The binder covers a patch of helix, strand and loop on a CPCC family cysteine-rich protein from Ruminococcus, a surface that mixes aromatic rings, acidic side chains and exposed backbone.

Target sequence: MVLFLKRKCPCCGCKTLNTENNSMYEICPVCFWEYDPIQNDNPNYSGGANSISLFDAIHNYQKYGAISKEYISFVRNPYKFEK

Starting minibinder, 94 residues: LKEVEKILKLLEELIKQAEKDGGSDEDINMLKIIFFKTKNAYKREKSIYLLKMQIYNYMKVLEPVYEELKNDPKYSEEFKKKFEELLNQMKKFQ

Here is the predicted structure of the unmutated complex.
């Protein structure tokens, strides 16, 4: 069995996160969302590893290309295989 | 925890040194982001196991930044030493 898939970041949808169910707190290099299982299960919750909610981060990513304006210079465009 | 407070202090000192050395807004903002993420994790996380995971991931964000900046002539030797000490303390906390 060949394991070569990454799973989707819940914020940007890019396949940037490890496929393991313990990939907690990985930071997506495309949008800078920090994977937090609580915020994933509660997308309006703003008090987790990220100071904003998942829904707000999704909106900001679509608007700025990162979870907020201050992260724009730290992210990268997704690779074709991440899309 | 004394270890995380030490990491926070090193981050704060590193930011101040970067400002003193005339570091770019981008470099300083990255350090500030990691400082506030670490502070937030320390404030909110009740499990030392999960806190270690968060600090590990922040260290992994900072490692390539250090590799780039250690060769930048703008930054003092004091900055480079403090950055290295920060990474060592983050690794040691694991």
């Amino acid at each position: 069995m060949v394991l070569f898939l990454k799973r989707k970041c819940p914020c940007c949808g890019c396949k940037t996160l490890n496929t393991e169910n313990n990939s907690m707190y990985e930071i997506c290099p495309v949008c800078f969302w920090e994977y937090d299982p609580i915020q994933n299960d509660n997308p309006n919750y703003s008090g987790g590893a990220n100071s904003i909610s998942l829904f707000d981060a999704i909106h900001n990513y679509q608007k700025y290309g990162a979870i907020s304006k201050e992260y724009i210079s730290f992210v990268r465009n997704p690779y074709k295989f991440e899309k | 925890l004394k270890e995380v407070e030490k990491i926070l202090k090193l981050l704060e000192e590193l930011i101040k040194q970067a400002e003193k050395d005339g570091g770019s807004d981008e470099d300083i903002n990255m350090l500030k982001i990691i400082f506030f993420k670490t502070k937030n994790a320390y404030k909110r996380e009740k499990s030392i196991y999960l806190l270690k995971m968060q600090i590990y991931n922040y260290m992994k964000v900072l490692e390539p930044v250090y590799e780039e900046l250690k060769n930048d002539p703008k930054y003092s030797e004091e900055f480079k030493k403090k950055f290295e000490e920060l990474l060592n303390q983050m690794k040691k906390f694991q």

All structures and binding effects here are computed, and none is measured. Each mutant carries substitutions in the binder and is compared with the baseline, the best design so far. Residues belong to the binder unless marked as the target's.

## Mutant 1

Q: Is M30R expected to keep, gain or lose binding?

A: Likely to gain, and it becomes the baseline. M30, in helix 2, packs against target F74, while arginine's long side chain covers target S73 too. I34 and V61 also meet target F74, and N29 hydrogen-bonds to target E70's backbone, suggesting a closer fit overall.

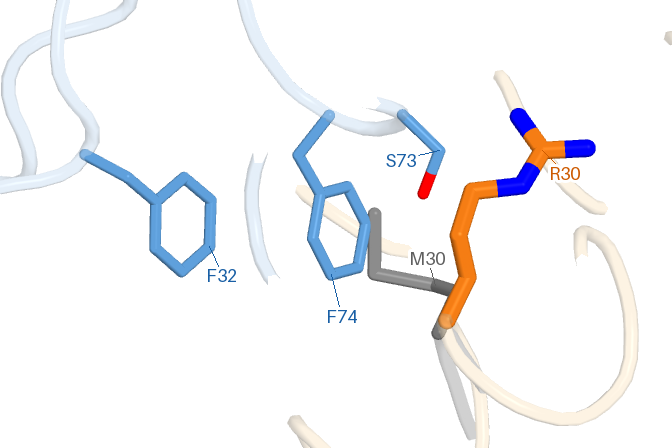
M30R beside target F32, S73 and F74, with the old side chain gray, the new orange and target residues blue. In every panel, a dashed line is a polar contact in that particular model; the text counts only contacts that most of the models share.

## Mutant 2

Q: Is R30Y/Y58Q predicted to be beneficial, detrimental or neutral?

A: Strongly detrimental, with no reliable docking. R30 lies against target S73 and F74, while Y58, in helix 3, rests on target I27 and E34 and hydrogen-bonds to the latter. Glutamine lacks that broad ring, but either substitution could be responsible.

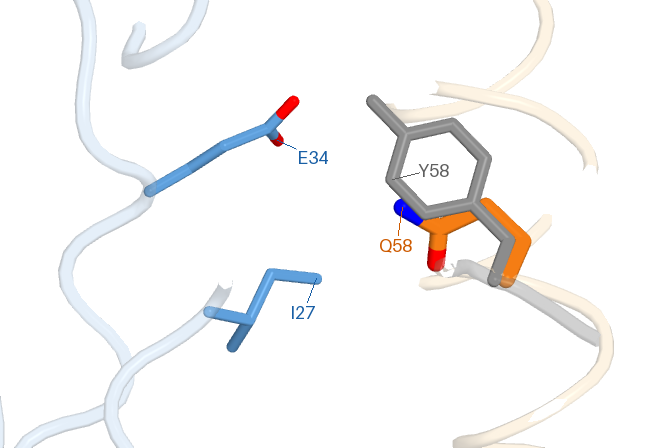
Y58Q overlaid on the baseline pose, near target I27 and E34.

## Mutant 3

Q: Does I33V/N40D make a weaker binder in the model?

A: Yes, much weaker, and its placement is uncertain. I33 nestles against target E70, Y71 and F74, and N40 hydrogen-bonds to target G48's backbone. Valine shortens the hydrophobic reach and aspartate lacks asparagine's donor group, so both are suspects.

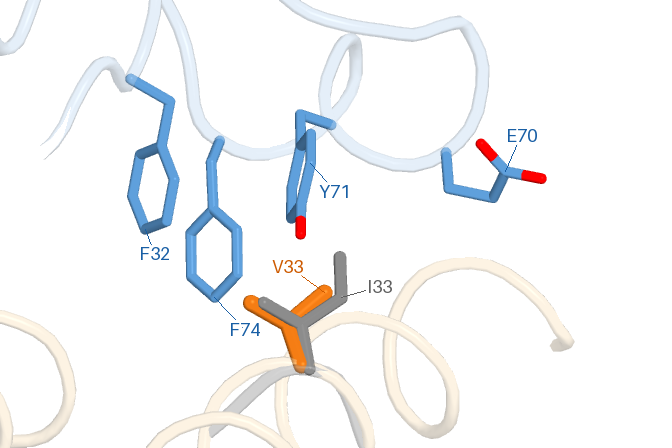
I33V overlaid on the baseline pose, near target F32, E70, Y71 and F74.

## Mutant 4

Q: What affinity change is expected for E45K/N57T?

A: A large decrease, without a dependable pose. Loop residue E45 hydrogen-bonds to target Y25, and N57 to that tyrosine's backbone. Lysine cannot accept a hydrogen bond, and threonine may be too short to make one here.

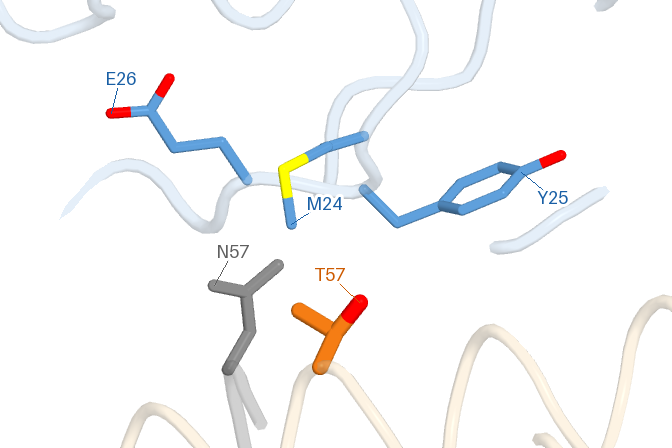
N57T near target M24, Y25 and E26.

## Mutant 5

Q: Is R30A/L50F a predicted upgrade?

A: No, a steep downgrade, with no convincing complex. Alanine removes most of the side chain covering target S73 and F74, while phenylalanine may crowd target Y25, where L50 sits. The effects cannot be separated.

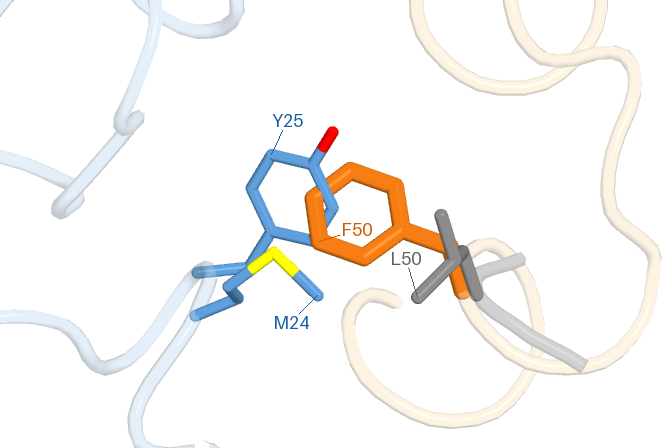
L50F overlaid on the baseline pose, near target M24 and Y25.

## Mutant 6

Q: With K37W/R44L, would the modelled binder hold on more firmly?

A: No, far less firmly, and it finds no clear position. K37 lies on target F32, salt-bridges to target E34 and hydrogen-bonds to target A49's backbone. R44 pairs with target D36 and touches target G48. Removing both positive charges probably suits this acidic area poorly.

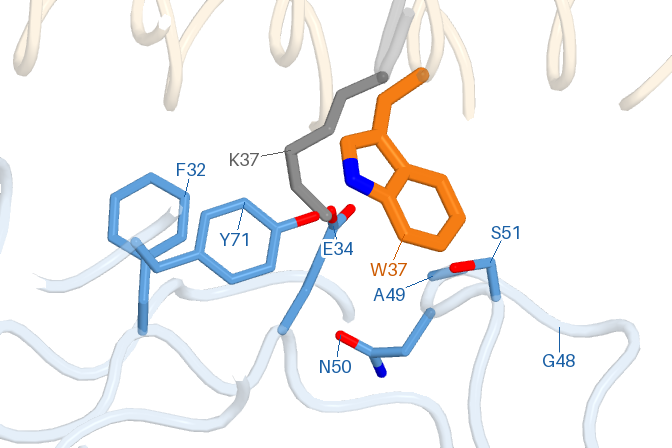
K37W overlaid on the baseline pose, near target F32, E34, G48, A49, N50, S51 and Y71.

## Mutant 7

Q: Should we expect M53I/F93L to keep, gain or lose binding?

A: Likely to gain, so both substitutions carry forward. M53 has no persistent contact in the baseline, and I53 only grazes target M24 and Y25. Position 93, in helix 4, stays out of contact. Such small differences hardly explain the gain.

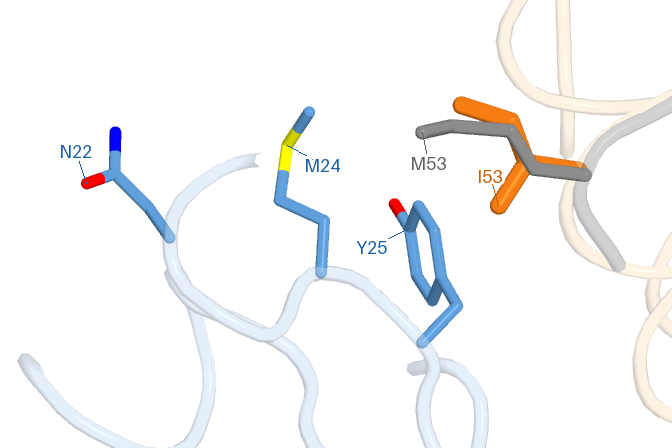
M53I near target N22, M24 and Y25.

## Mutant 8

Q: Which prediction fits L1M/Y49F: beneficial, detrimental or neutral?

A: Beneficial, and this is the new baseline. Neither residue at position 1 engages the target, and dropping Y49's hydroxyl ends a faint touch on target N21. The contacts offer no explanation.

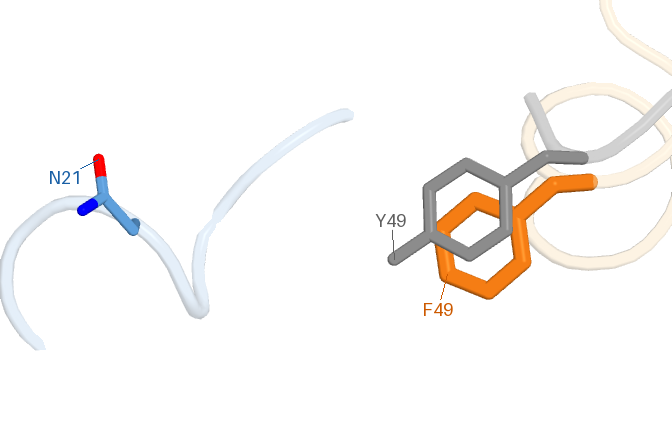
Y49F near target N21.

## Mutant 9

Q: Is I33V/V65A computed to be a weaker binder?

A: Yes, much weaker. V33 keeps target Y71 and F74 but trades target E70 for F32, while A65 loses V65's light touch on target F74. Both mutants containing I33V fare badly, hinting that isoleucine's extra carbon matters, though neither isolates it.

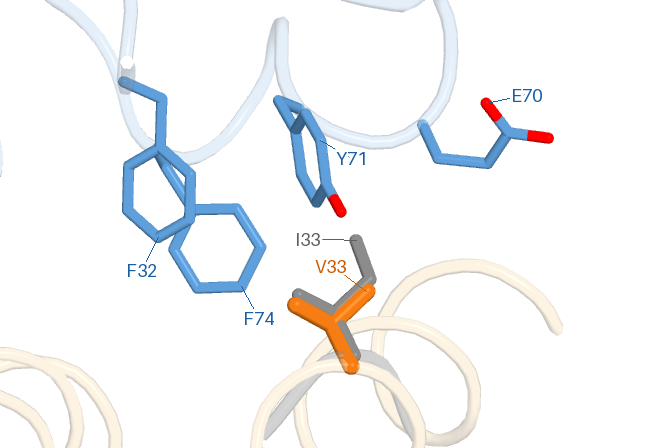
I33V near target F32, E70, Y71 and F74.

## Mutant 10

Q: How is N57I expected to change affinity?

A: A large decrease, with no trustworthy docking. Isoleucine cannot reproduce N57's hydrogen bond to target Y25's backbone. This lone substitution, consistent with the earlier threonine mutant, suggests that the site needs an amide's reach and polarity.

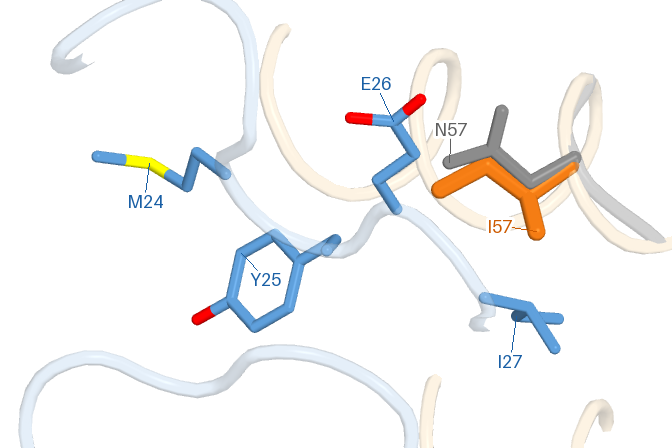
N57I overlaid on the baseline pose, near target M24, Y25, E26 and I27.

## Mutant 11

Q: Does the model rate K37R/Y58W an upgrade?

A: No, a severe downgrade, and the pose is unresolved. K37 and Y58 both bond to target E34. Arginine keeps the charge and tryptophan the aromatic character, but both are bulkier and place their donors differently, so geometry may be the problem.

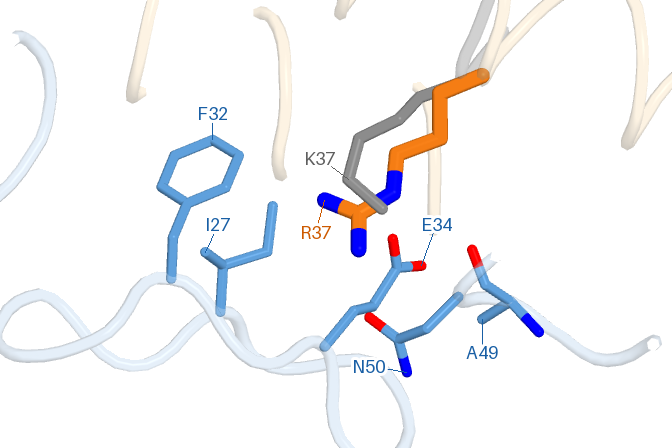
K37R overlaid on the baseline pose, near target I27, F32, E34, A49 and N50.

## Mutant 12

Q: Would K37L give a firmer predicted hold?

A: No, a far looser one. Leucine still touches target F32 but loses the salt bridge to target E34 and the bond to target A49's backbone. N40, R44 and Y58 also lose contacts with target G48, A49 and E34, respectively. With tryptophan and arginine also faring badly in pairs, lysine's slim shape and charged tip both seem important.

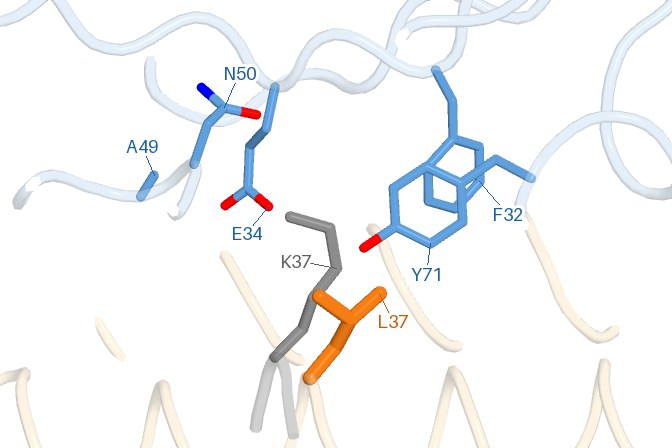
K37L near target F32, E34, A49, N50 and Y71.

## Mutant 13

Q: Is E26K/P64D predicted to keep, gain or lose binding?

A: Likely to gain, and the baseline takes both substitutions. Position 26 touches target S73 before and after, position 64 stays out of contact, and R44 loses a bond to target G48's backbone. These contacts do not explain the gain, though lysine may suit the acidic surface, or removing proline may steady helix 3.

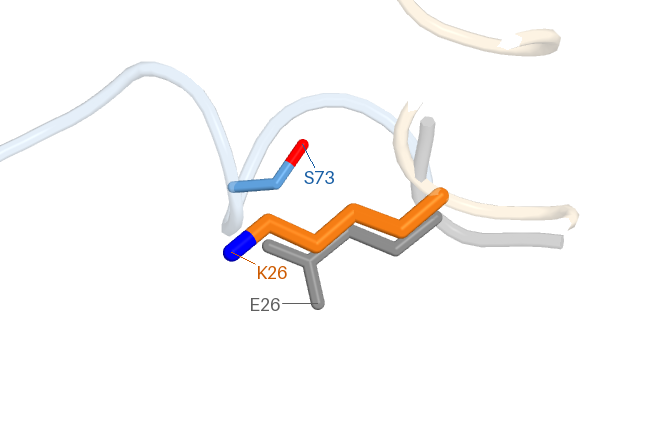
E26K beside target S73.

## Mutant 14

Q: In the model, is F36K beneficial, detrimental or neutral?

A: Neutral, so the baseline keeps F36. Neither side chain makes lasting contact with the target, which may be why this helix 2 position tolerates such different chemistry.

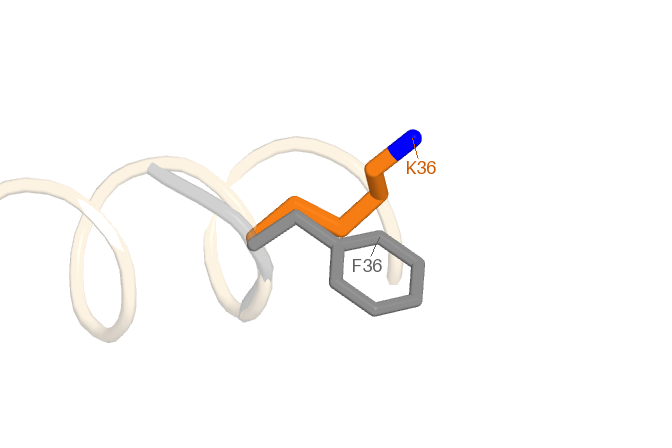
F36K, with no target residue close enough to draw.

## Mutant 15

Q: Is K26Y expected to weaken binding?

A: Yes, a weaker binder is predicted. Tyrosine keeps lysine's contact with target S73 and even adds a hydrogen bond to its backbone. The contacts do not account for the decline, but the lost positive charge might.

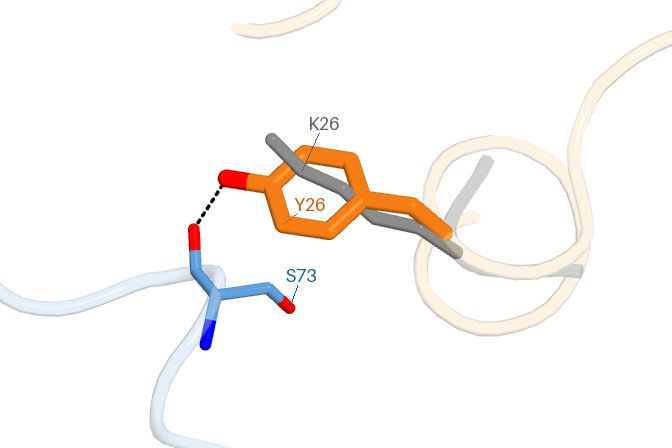
K26Y beside target S73.

## Mutant 16

Q: What is the computed affinity change for F49L/L50V?

A: A decrease. L49 loses F49's occasional brush with target N21, and V50 reaches only target Y25, whereas L50 also covers target M24. Q54 gains a hydrogen bond to target E34, but E45 loses its bond to target Y25. Thinner packing at this end of helix 3 is a plausible cause.

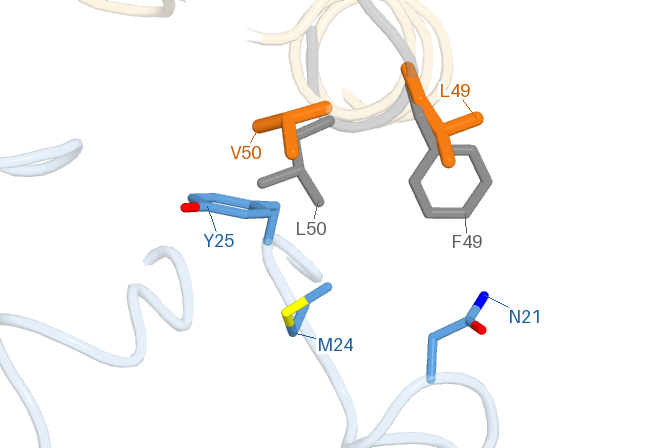
F49L/L50V near target N21, M24 and Y25.

## Mutant 17

Q: Is F49N/Q54E an upgrade in predicted binding?

A: No, a downgrade. N49 leaves target N21 untouched, while E54 keeps Q54's packing on target Y25 but brings a negative charge close to target E34. Repulsion may outweigh the bonds that N29 and R44 gain to the backbone of target E70 and G48, although F49N could also contribute.

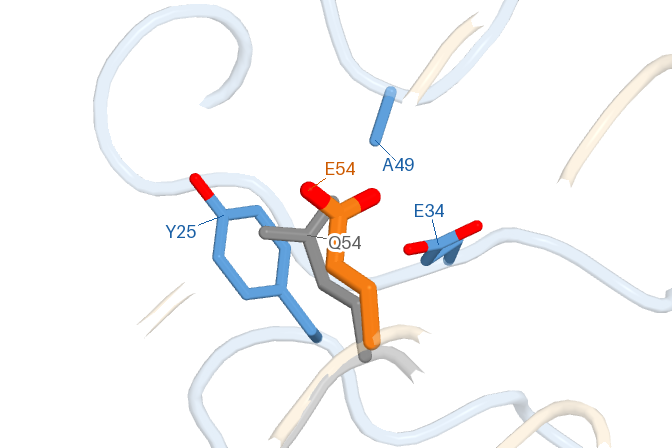
Q54E near target Y25, E34 and A49.

## Mutant 18

Q: With R44T/Y58N, is the binder expected to grip more firmly?

A: No, far less firmly, with no credible placement. R44 lies along target G48 and A49, and Y58 spans target I27 and E34. Both replacements are much shorter and probably leave gaps. Every Y58 replacement fares badly, though always alongside another substitution.

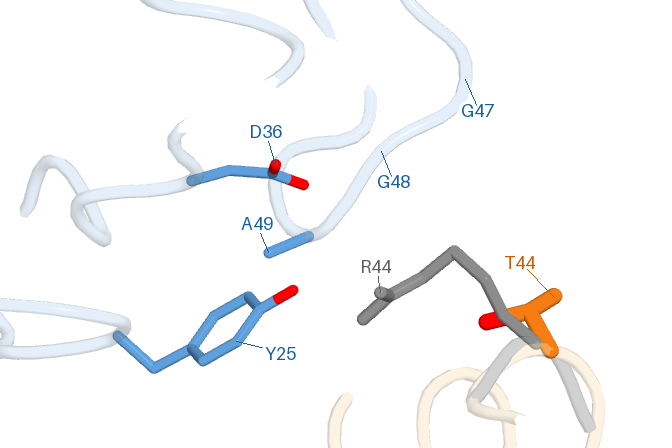
R44T overlaid on the baseline pose, near target Y25, D36, G47, G48 and A49.

## What this target wants

The best design is mutant 13, carrying L1M/E26K/M30R/Y49F/M53I/P64D/F93L. It is predicted to bind far better than the starting design, with a confidently modelled interface.

Final sequence: MKEVEKILKLLEELIKQAEKDGGSDKDINRLKIIFFKTKNAYKREKSIFLLKIQIYNYMKVLEDVYEELKNDPKYSEEFKKKFEELLNQMKKLQ

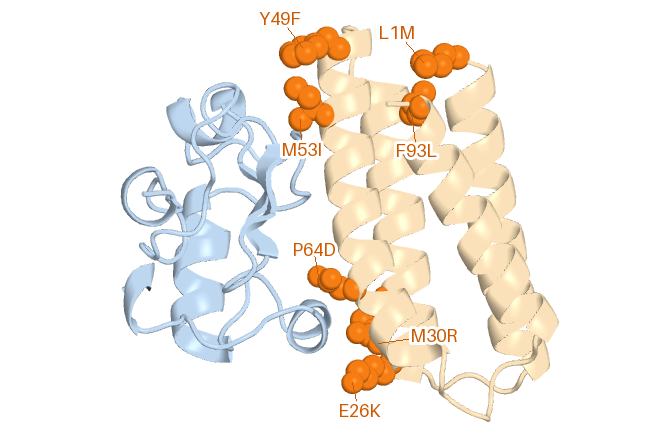
The final complex, with the target pale blue, the binder pale orange and side chains that differ from the start as orange spheres.

The predictions favor an interface carried by helices 2 and 3. Single substitutions give the clearest guidance: lysine at 37 to pair with target E34, asparagine at 57 to bond with target Y25's backbone, arginine at 30 across target S73 and F74, and lysine over tyrosine at 26.

Paired substitutions give more tentative support to isoleucine at 33 against target Y71 and F74, leucine at 50 against target M24 and Y25, and tyrosine at 58 over target I27 and E34. They also favor retaining N40 and R44 along the loop around target G48, and E45 and neutral Q54 beside target Y25. In the final model, I34, I53 and V61 add hydrophobic packing on the target's aromatic rings.

The predictions argue against hydrophobic replacements at 37 or 57 and, less certainly, against a negative charge near target E34, shorter side chains at 33 or 50, and extra bulk at 37 or 58.